The target is an SMI1/KNR4 family protein from Enterobacterales.

Target sequence: MLEKIEFLGGEISPFKNTEKERALDDLLMITGRLPDDYRGFLYDYGGVVKFNCIVIFKGIEMSVWADNKGFDTIDYFYGLLDLNKDYLLANAINTYKEYFKMLWIPIGCSSGGNQICLCIKGNKKGSVWFWDHEMDPIINNKPSSGLTLIASSFNEFISKLEKEEVDNSPSKAISISLDF

Starting binder sequence: GLTLDVLLIDPKTKKPVFEFKDIPIPSPTHAKVELEVPIPESVKELEVRAYLFDDGKVTRIKPKSAKITEL

Structure prediction before any mutation:
């Protein structure tokens, strides 16, 4: 796990262990017990995990956002601690809690503000999912077409992460003007 | 504050060919965004999507107008 994330440019935040322990305890009061692999990741990294490259993955199911080869992206993982509220896991959970009813939690952000989510309750606990934020994730107590399976565990999800290849194809310059 | 992400999507692949992230804007109804970007020459058609971030909450917004010009 740590070797893959470090290869992709992820860095461990310099928070003290006592700070991380307290933040994790506070989080677990909200979520209940988290899958061991994800909890370990949160503690080890402490803060937001960003990458130095474009990171792609191919989920078990094809999301609405996936390219025609089945790939989606992840921009960053939320952290236990961060000076920027927008990167805090607890804030992300609160922001989307009415959508997920605490059956899933957002754990990372993808293109367009889509969320990488972790199932934390029931027989799918530990599995990782892609949420198209333009759709309700749960309909009739089941995942909607906007909530698609990426991996059966957090460790499996990490193993799916790849660095996107640098594209040396010919390019053209364009100008775009948007008026809102 | 308010920020905007702008995605340029190749409809043939469904893949963003370029993403502009964290563009500061003064309001969702009085913003003008001008961008110059390289895109692959093979891309003949683009879909433009814009996403407003307001205190962490994301919603899709549509521009009143969009103009694309090759340079």
């Amino acid at each position: 796990m740590l070797e893959k994330i470090e290869f992709l440019g992820g860095e461990i935040s310099p928070f003290k262990n006592t700070e991380k322990e307290r933040a994790l305890d506070d989080l677990l009061m909200i979520t209940g017990r988290l899958p061991d692999d994800y909890r370990g990741f949160l503690y080890d990294y402490g803060g937001v995990v960003k990458f130095n490259c474009i990171v792609i993955f191919k989920g078990i199911e094809m999301s609405v956002w996936a390219d025609n080869k089945g790939f989606d992206t992840i921009d960053y993982f939320y952290g236990l601690l961060d000076l920027n509220k927008d990167y805090l896991l607890a804030n992300a959970i609160n922001t989307y809690k009415e959508y997920f009813k605490m059956l899933w939690i957002p754990i990372g952000c993808s293109s367009g503000g889509n969320q990488i989510c972790l199932c934390i309750k029931g027989n799918k606990k530990g599995s990782v999912w892609f949420w198209d934020h333009e759709m309700d994730p749960i309909i009739n107590n089941k995942p909607s077409s906007g909530l698609t399976l990426i991996a059966s565990s957090f460790n499996e999800f990490i193993s799916k992460l790849e660095k996107e290849e640098v594209d040396n194809s010919p390019s053209k310059a364009i100008s775009i003007s948007l008026d809102f | 504050g308010l920020t905007l992400d702008v995605l340029l999507i190749d409809p043939k692949t469904k893949k963003p060919v370029f993403e502009f992230k964290d563009i500061p804007i003064p309001s969702p109804t009085h913003a003008k965004v001008e961008l110059e970007v390289p895109i692959p020459e093979s891309v003949k058609e683009l879909e433009v999507r814009a996403y407003l971030f307001d205190d962490g909450k994301v919603t899709r917004i549509k521009p009143k107008s969009a103009k694309i010009t090759e340079l």

All structures and effects described here are computed, and none has been measured experimentally.

## Mutant 1: position 63

The way I see it, P to H at position 63 is a predicted loss for binding. The binder's P63 sits in a loop, resting against target L178 and F180. The histidine mutant cannot be placed reliably on the target, so its contacts are unknown. I suspect that a larger, polar ring suits this hydrophobic spot poorly, and the loop may also miss proline's rigidity.

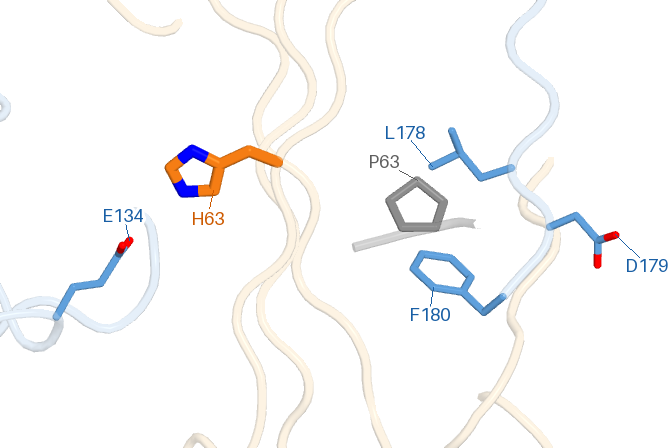
P to H at position 63, with the mutant overlaid on the parent's pose near target E134, L178, D179 and F180 (old side chain gray, new one orange, target residues blue). Each close-up shows one of several predicted models, with close polar atoms joined by dashes; a bond that most other predictions lack is treated as absent in the text.

## Mutant 2: position 41

E to D at position 41, when placed in the parent sequence, leaves predicted binding about where it was, and is not kept. Either loop residue makes a backbone hydrogen bond with target P170 and lies against P170 and S171. Aspartate trades packing against target K172 for a hydrogen bond to its backbone, apparently an even exchange.

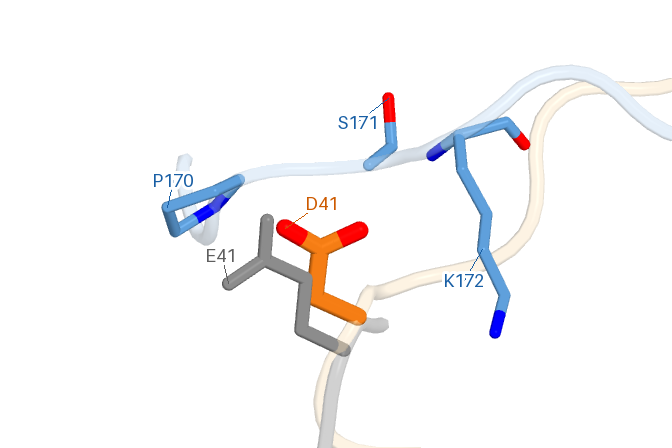
E to D at position 41, beside target P170, S171 and K172.

## Mutant 3: position 55

The predicted effect of D to G at position 55 is that binding gets much stronger. The binder's D55 holds a negative charge in a loop close to target D86. Glycine only grazes target D86 and N91, and elsewhere binder T13 loses its backbone hydrogen bond with target N68. Relief of charge repulsion probably explains the gain, perhaps helped by glycine's small size and flexibility. This mutant becomes the parent sequence.

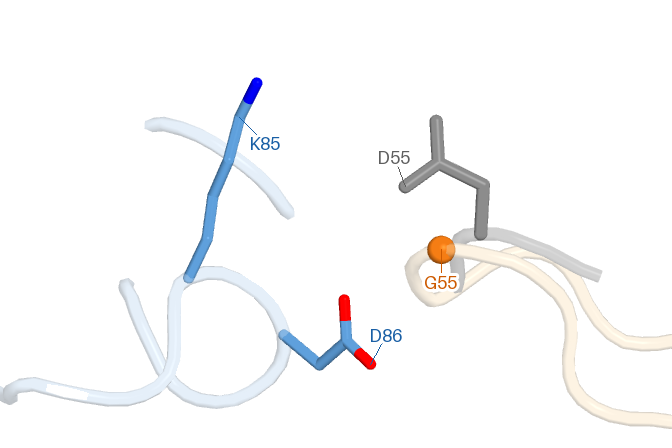
D to G at position 55, near target K85 and D86.

## Mutant 4: position 51

Basically, Y to W at position 51 pushes predicted binding sharply downward. From the binder's fourth strand, Y51 nestles against target W65, G112 and H133 and hydrogen-bonds to E134. The tryptophan mutant gives no trustworthy bound structure. My reading is that the bulkier ring fits badly and cannot stand in for the tyrosine hydroxyl.

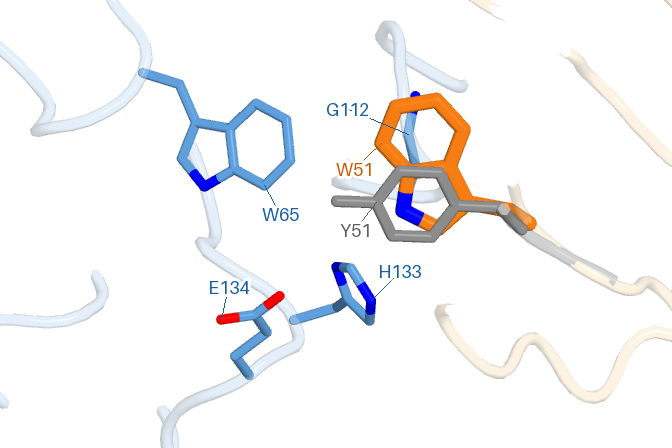
Y to W at position 51, with target W65, G112, H133 and E134.

## Mutant 5: position 19

The computed affinity with E to R at position 19 trails that of the parent sequence by a wide margin. E19, on the binder's second strand, hydrogen-bonds to target S111. Arginine also bonds to that serine and leans against it. Elsewhere, binder G56 loses a hydrogen bond to target Y96, while binder H30 and K64 gain bonds to target F180. These contacts do not explain so large a loss.

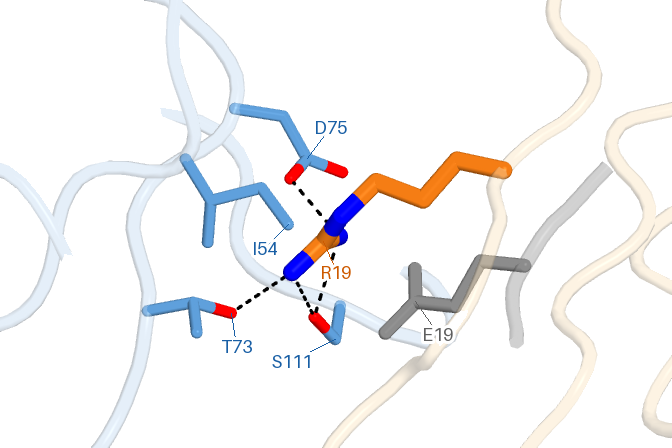
E to R at position 19, with target I54, T73, D75 and S111.

## Mutant 6: position 70

As I read the prediction, E to N at position 70 is a non-event for binding. E70, on the binder's fifth strand, forms a salt bridge with target K172, whereas asparagine hydrogen-bonds to the backbone of target A173. Binder I68 and L71 also lose contacts, and binder K44 approaches the like-charged target K172. The salt bridge seems dispensable, though the parent sequence keeps E70.

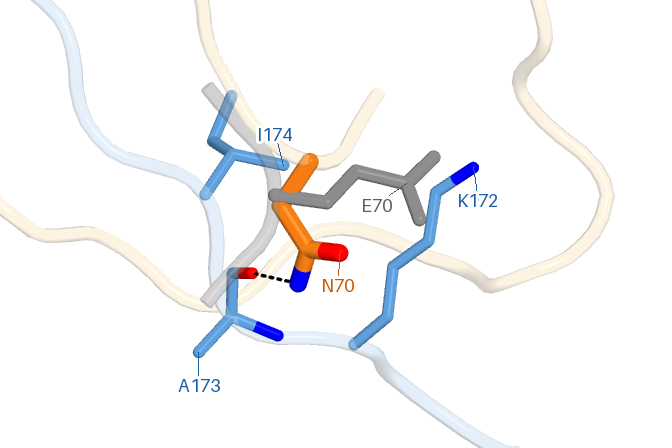
E to N at position 70, beside target K172, A173 and I174.

## Mutant 7: position 43

V to Y at position 43 shifts the parent sequence's predicted binding unfavorably. This loop residue hydrogen-bonds to target K172 through its backbone in both versions. Farther away, binder F20 gains contact with target I176, and binder I25 and H30 with target F180, while binder A31 stops packing against F180. The large ring may strain the loop, but the contacts offer no clear cause.

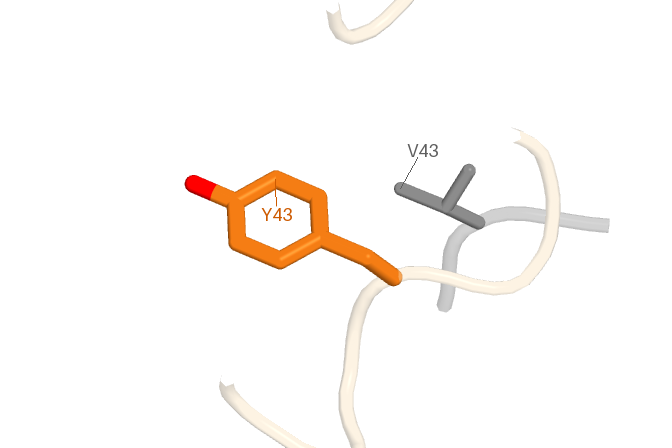
V to Y at position 43, with no target residue near enough to draw.

## Mutant 8: position 28

The expected effect of P to N at position 28 is that binding gets weaker. The loop proline just brushes target F180, and asparagine has no lasting target contact. Binder T13, H30 and V33 actually gain contacts, so I would guess that proline matters for holding the loop's shape.

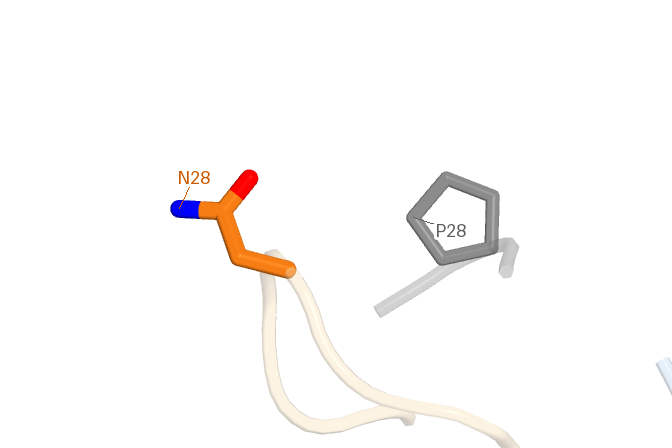
P to N at position 28, with the parent overlaid on the mutant's pose and no target residue near enough to draw.

## Mutant 9: position 60

Put simply, R to E at position 60 drives modelled binding far downward. The binder's R60 reaches from a loop to form a salt bridge with target E134. Glutamate puts a negative charge beside that same carboxylate, and turning attraction into repulsion very likely accounts for the loss.

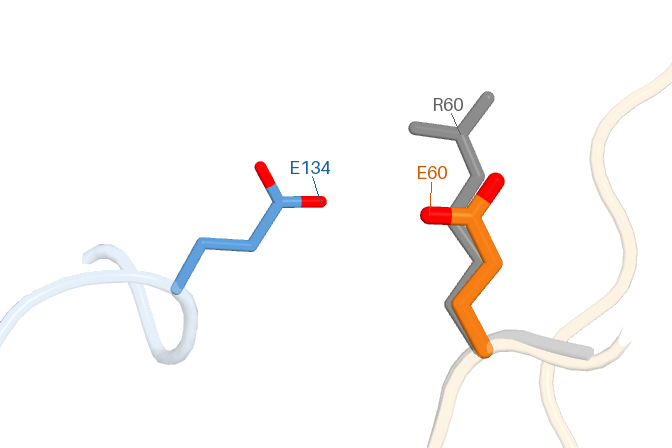
R to E at position 60, next to target E134.

## Mutant 10: position 58

The predicted affinity conferred by V to H at position 58 exceeds that of the parent sequence. The loop valine touches target G113 and H133. Histidine lies against target G112 and G113, and its backbone hydrogen-bonds to H133. Glycines leave the main chain exposed, which may suit a flat ring.

The surroundings shift too, and may contribute. Binder F53 moves from target G113 to D86, and binder K57 meets target Y96 as binder G56 loses its bond there. Binder T13 regains its bond with target N68, while binder K15 leaves target D67. H58 joins G55 in the parent sequence.

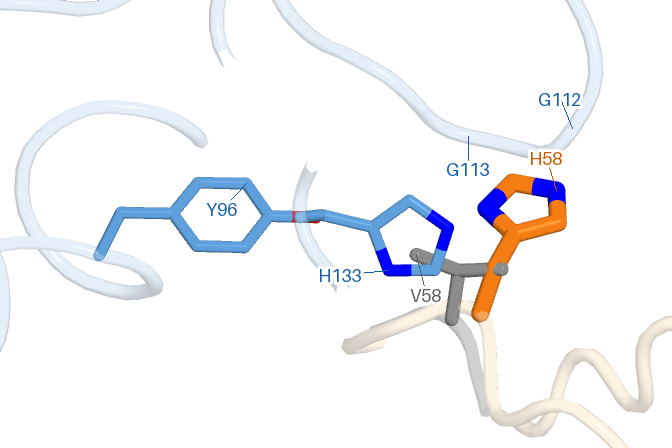
V to H at position 58, with target Y96, G112, G113 and H133.

## Mutant 11: position 16

To my eye, P to R at position 16 is a gain for predicted binding. The loop proline makes no consistent contact with the target. Arginine reaches across to hydrogen-bond with the backbones of target W65 and F71 and rests on T73. Binder K12 and E19 also gain hydrogen bonds, to target N68 and G112 respectively. A long side chain tipped with donors seems well suited to these backbone carbonyls. R16 is carried forward.

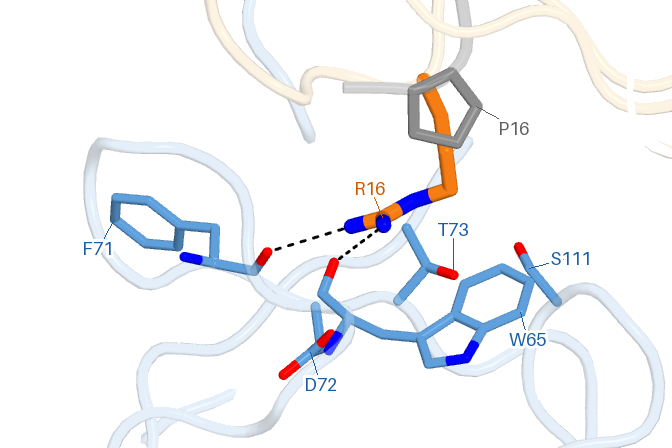
P to R at position 16, with target W65, F71, D72, T73 and S111.

## Mutant 12: position 69

Placed in the parent sequence, T to K at position 69 leaves computed binding essentially unchanged, and is not adopted. Both residues pair the binder's fifth strand with target S175 through the backbone, which probably explains the tolerance. Binder A31 and V48 lose packing against target F180 and L178 respectively, at no evident cost.

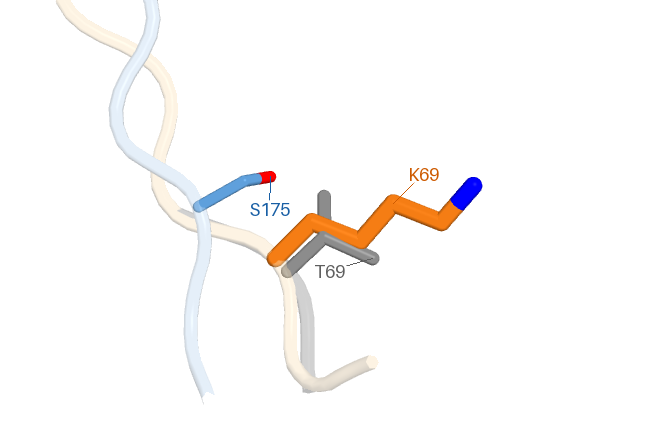
T to K at position 69, beside target S175.

## Mutant 13: position 55

G to H at position 55 is predicted to make binding much weaker. Where glycine hardly reaches target D86, histidine presses against it. Among other shifts, binder K15 loses its salt bridge with target E164, binder V6 leaves target L178, and binder D5 approaches the like-charged target D75. Since aspartate and histidine both fare far worse than glycine, I infer that this loop needs small size or backbone freedom, beyond simply avoiding a negative charge.

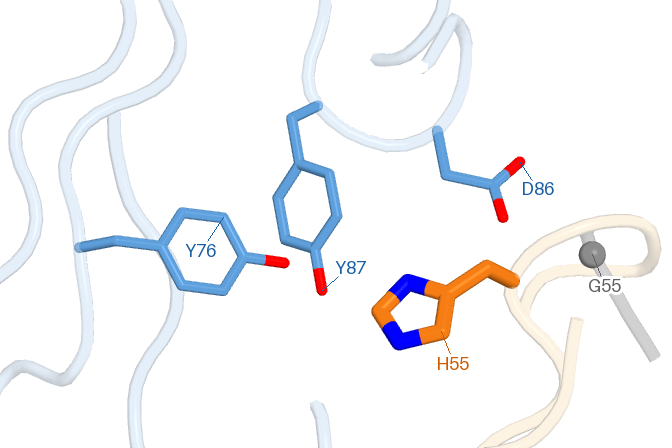
G to H at position 55, near target Y76, D86 and Y87.

## Mutant 14: position 41

Basically, E to K at position 41 moves predicted binding nowhere, and E41 stays. Lysine keeps the backbone bond with target P170 and the packing along P170, S171 and K172, although binder E19 loses its bond to target G112. With glutamate, aspartate and lysine all comparable, the main chain appears to do the work here.

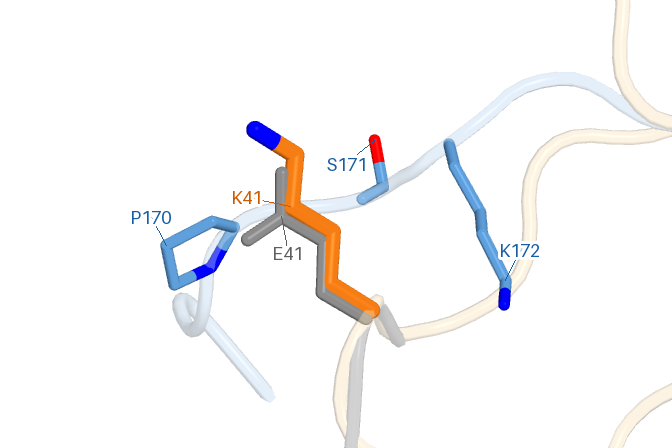
E to K at position 41, beside target P170, S171 and K172.

## Mutant 15: position 35

The modelled affinity with L to Y at position 35 roughly equals that of the parent sequence, which is retained. Either residue pairs the binder's third strand with target I176 through the backbone, so the side chain probably matters little. Binder K12 and E19 lose contacts elsewhere without apparent penalty.

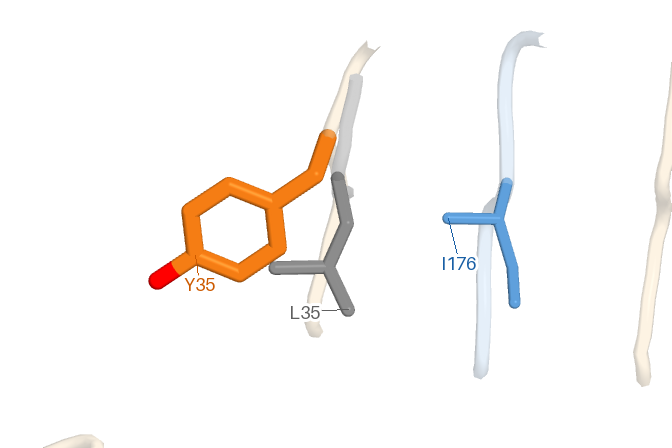
L to Y at position 35, next to target I176.

## Mutant 16: position 19

The way I see it, E to R at position 19, now alongside H58 and R16, is a large predicted loss for binding. Here the binder's E19 hydrogen-bonds to target S111 and the G112 backbone, despite lying near the like-charged D75. Arginine makes a salt bridge with D75 and still touches S111, but has neither hydrogen bond. Binder K12 and K14 also lose contacts along target A66 to N68.

Arginine thus fares badly in both backgrounds, with or without a bond to S111. Glutamate's size and ability to accept hydrogen bonds may matter more than charge pairing, but the contacts do not settle it.

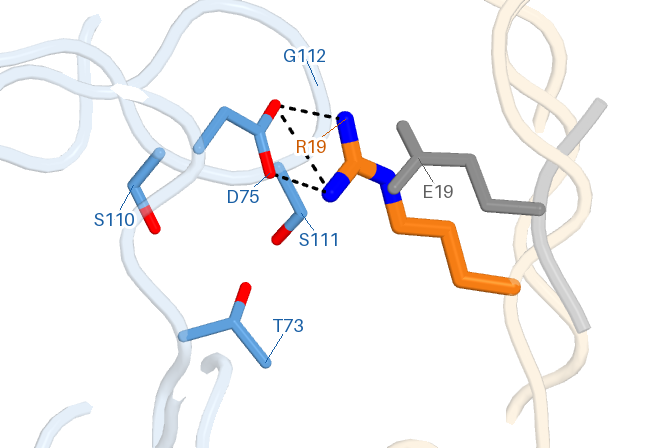
E to R at position 19, with target T73, D75, S110, S111 and G112.

## What this target wants

The best design combines D to G at position 55, V to H at position 58 and P to R at position 16. It is predicted to bind far better than the starting design, with a confidently modelled interface.

Final binder sequence: GLTLDVLLIDPKTKKRVFEFKDIPIPSPTHAKVELEVPIPESVKELEVRAYLFDGGKHTRIKPKSAKITEL

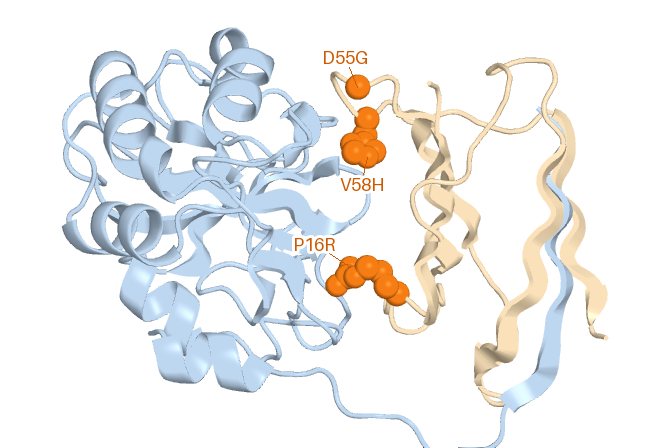
The final complex, with the target pale blue, the binder pale orange and the side chains that differ from the start as orange spheres.

The predictions favor a binder whose third and fifth strands pair with the backbone of the target's tail, within P170 to F180, while nonpolar side chains such as binder L4, V6, L8 and P63 cover target I176, L178 and F180. Along this tail, binder positions 35, 41, 69 and 70 tolerate the substitutions tried but gain nothing from them.

The improvements come from loops facing the body of the target. There the predictions favor glycine at binder position 55 beside target D86, histidine at 58 against target G112 and G113, and arginine at 16 reaching the backbone of target W65 and F71. They also favor keeping binder Y51 and R60, which both engage target E134, and binder E19 at target S111.

In the binder, they argue against aspartate or histidine at 55, an acid at 60, larger aromatic side chains at 43 and 51, and the polar replacements tried for P28 and P63. They also disfavor arginine at 19, however attractive a salt bridge with target D75 may look.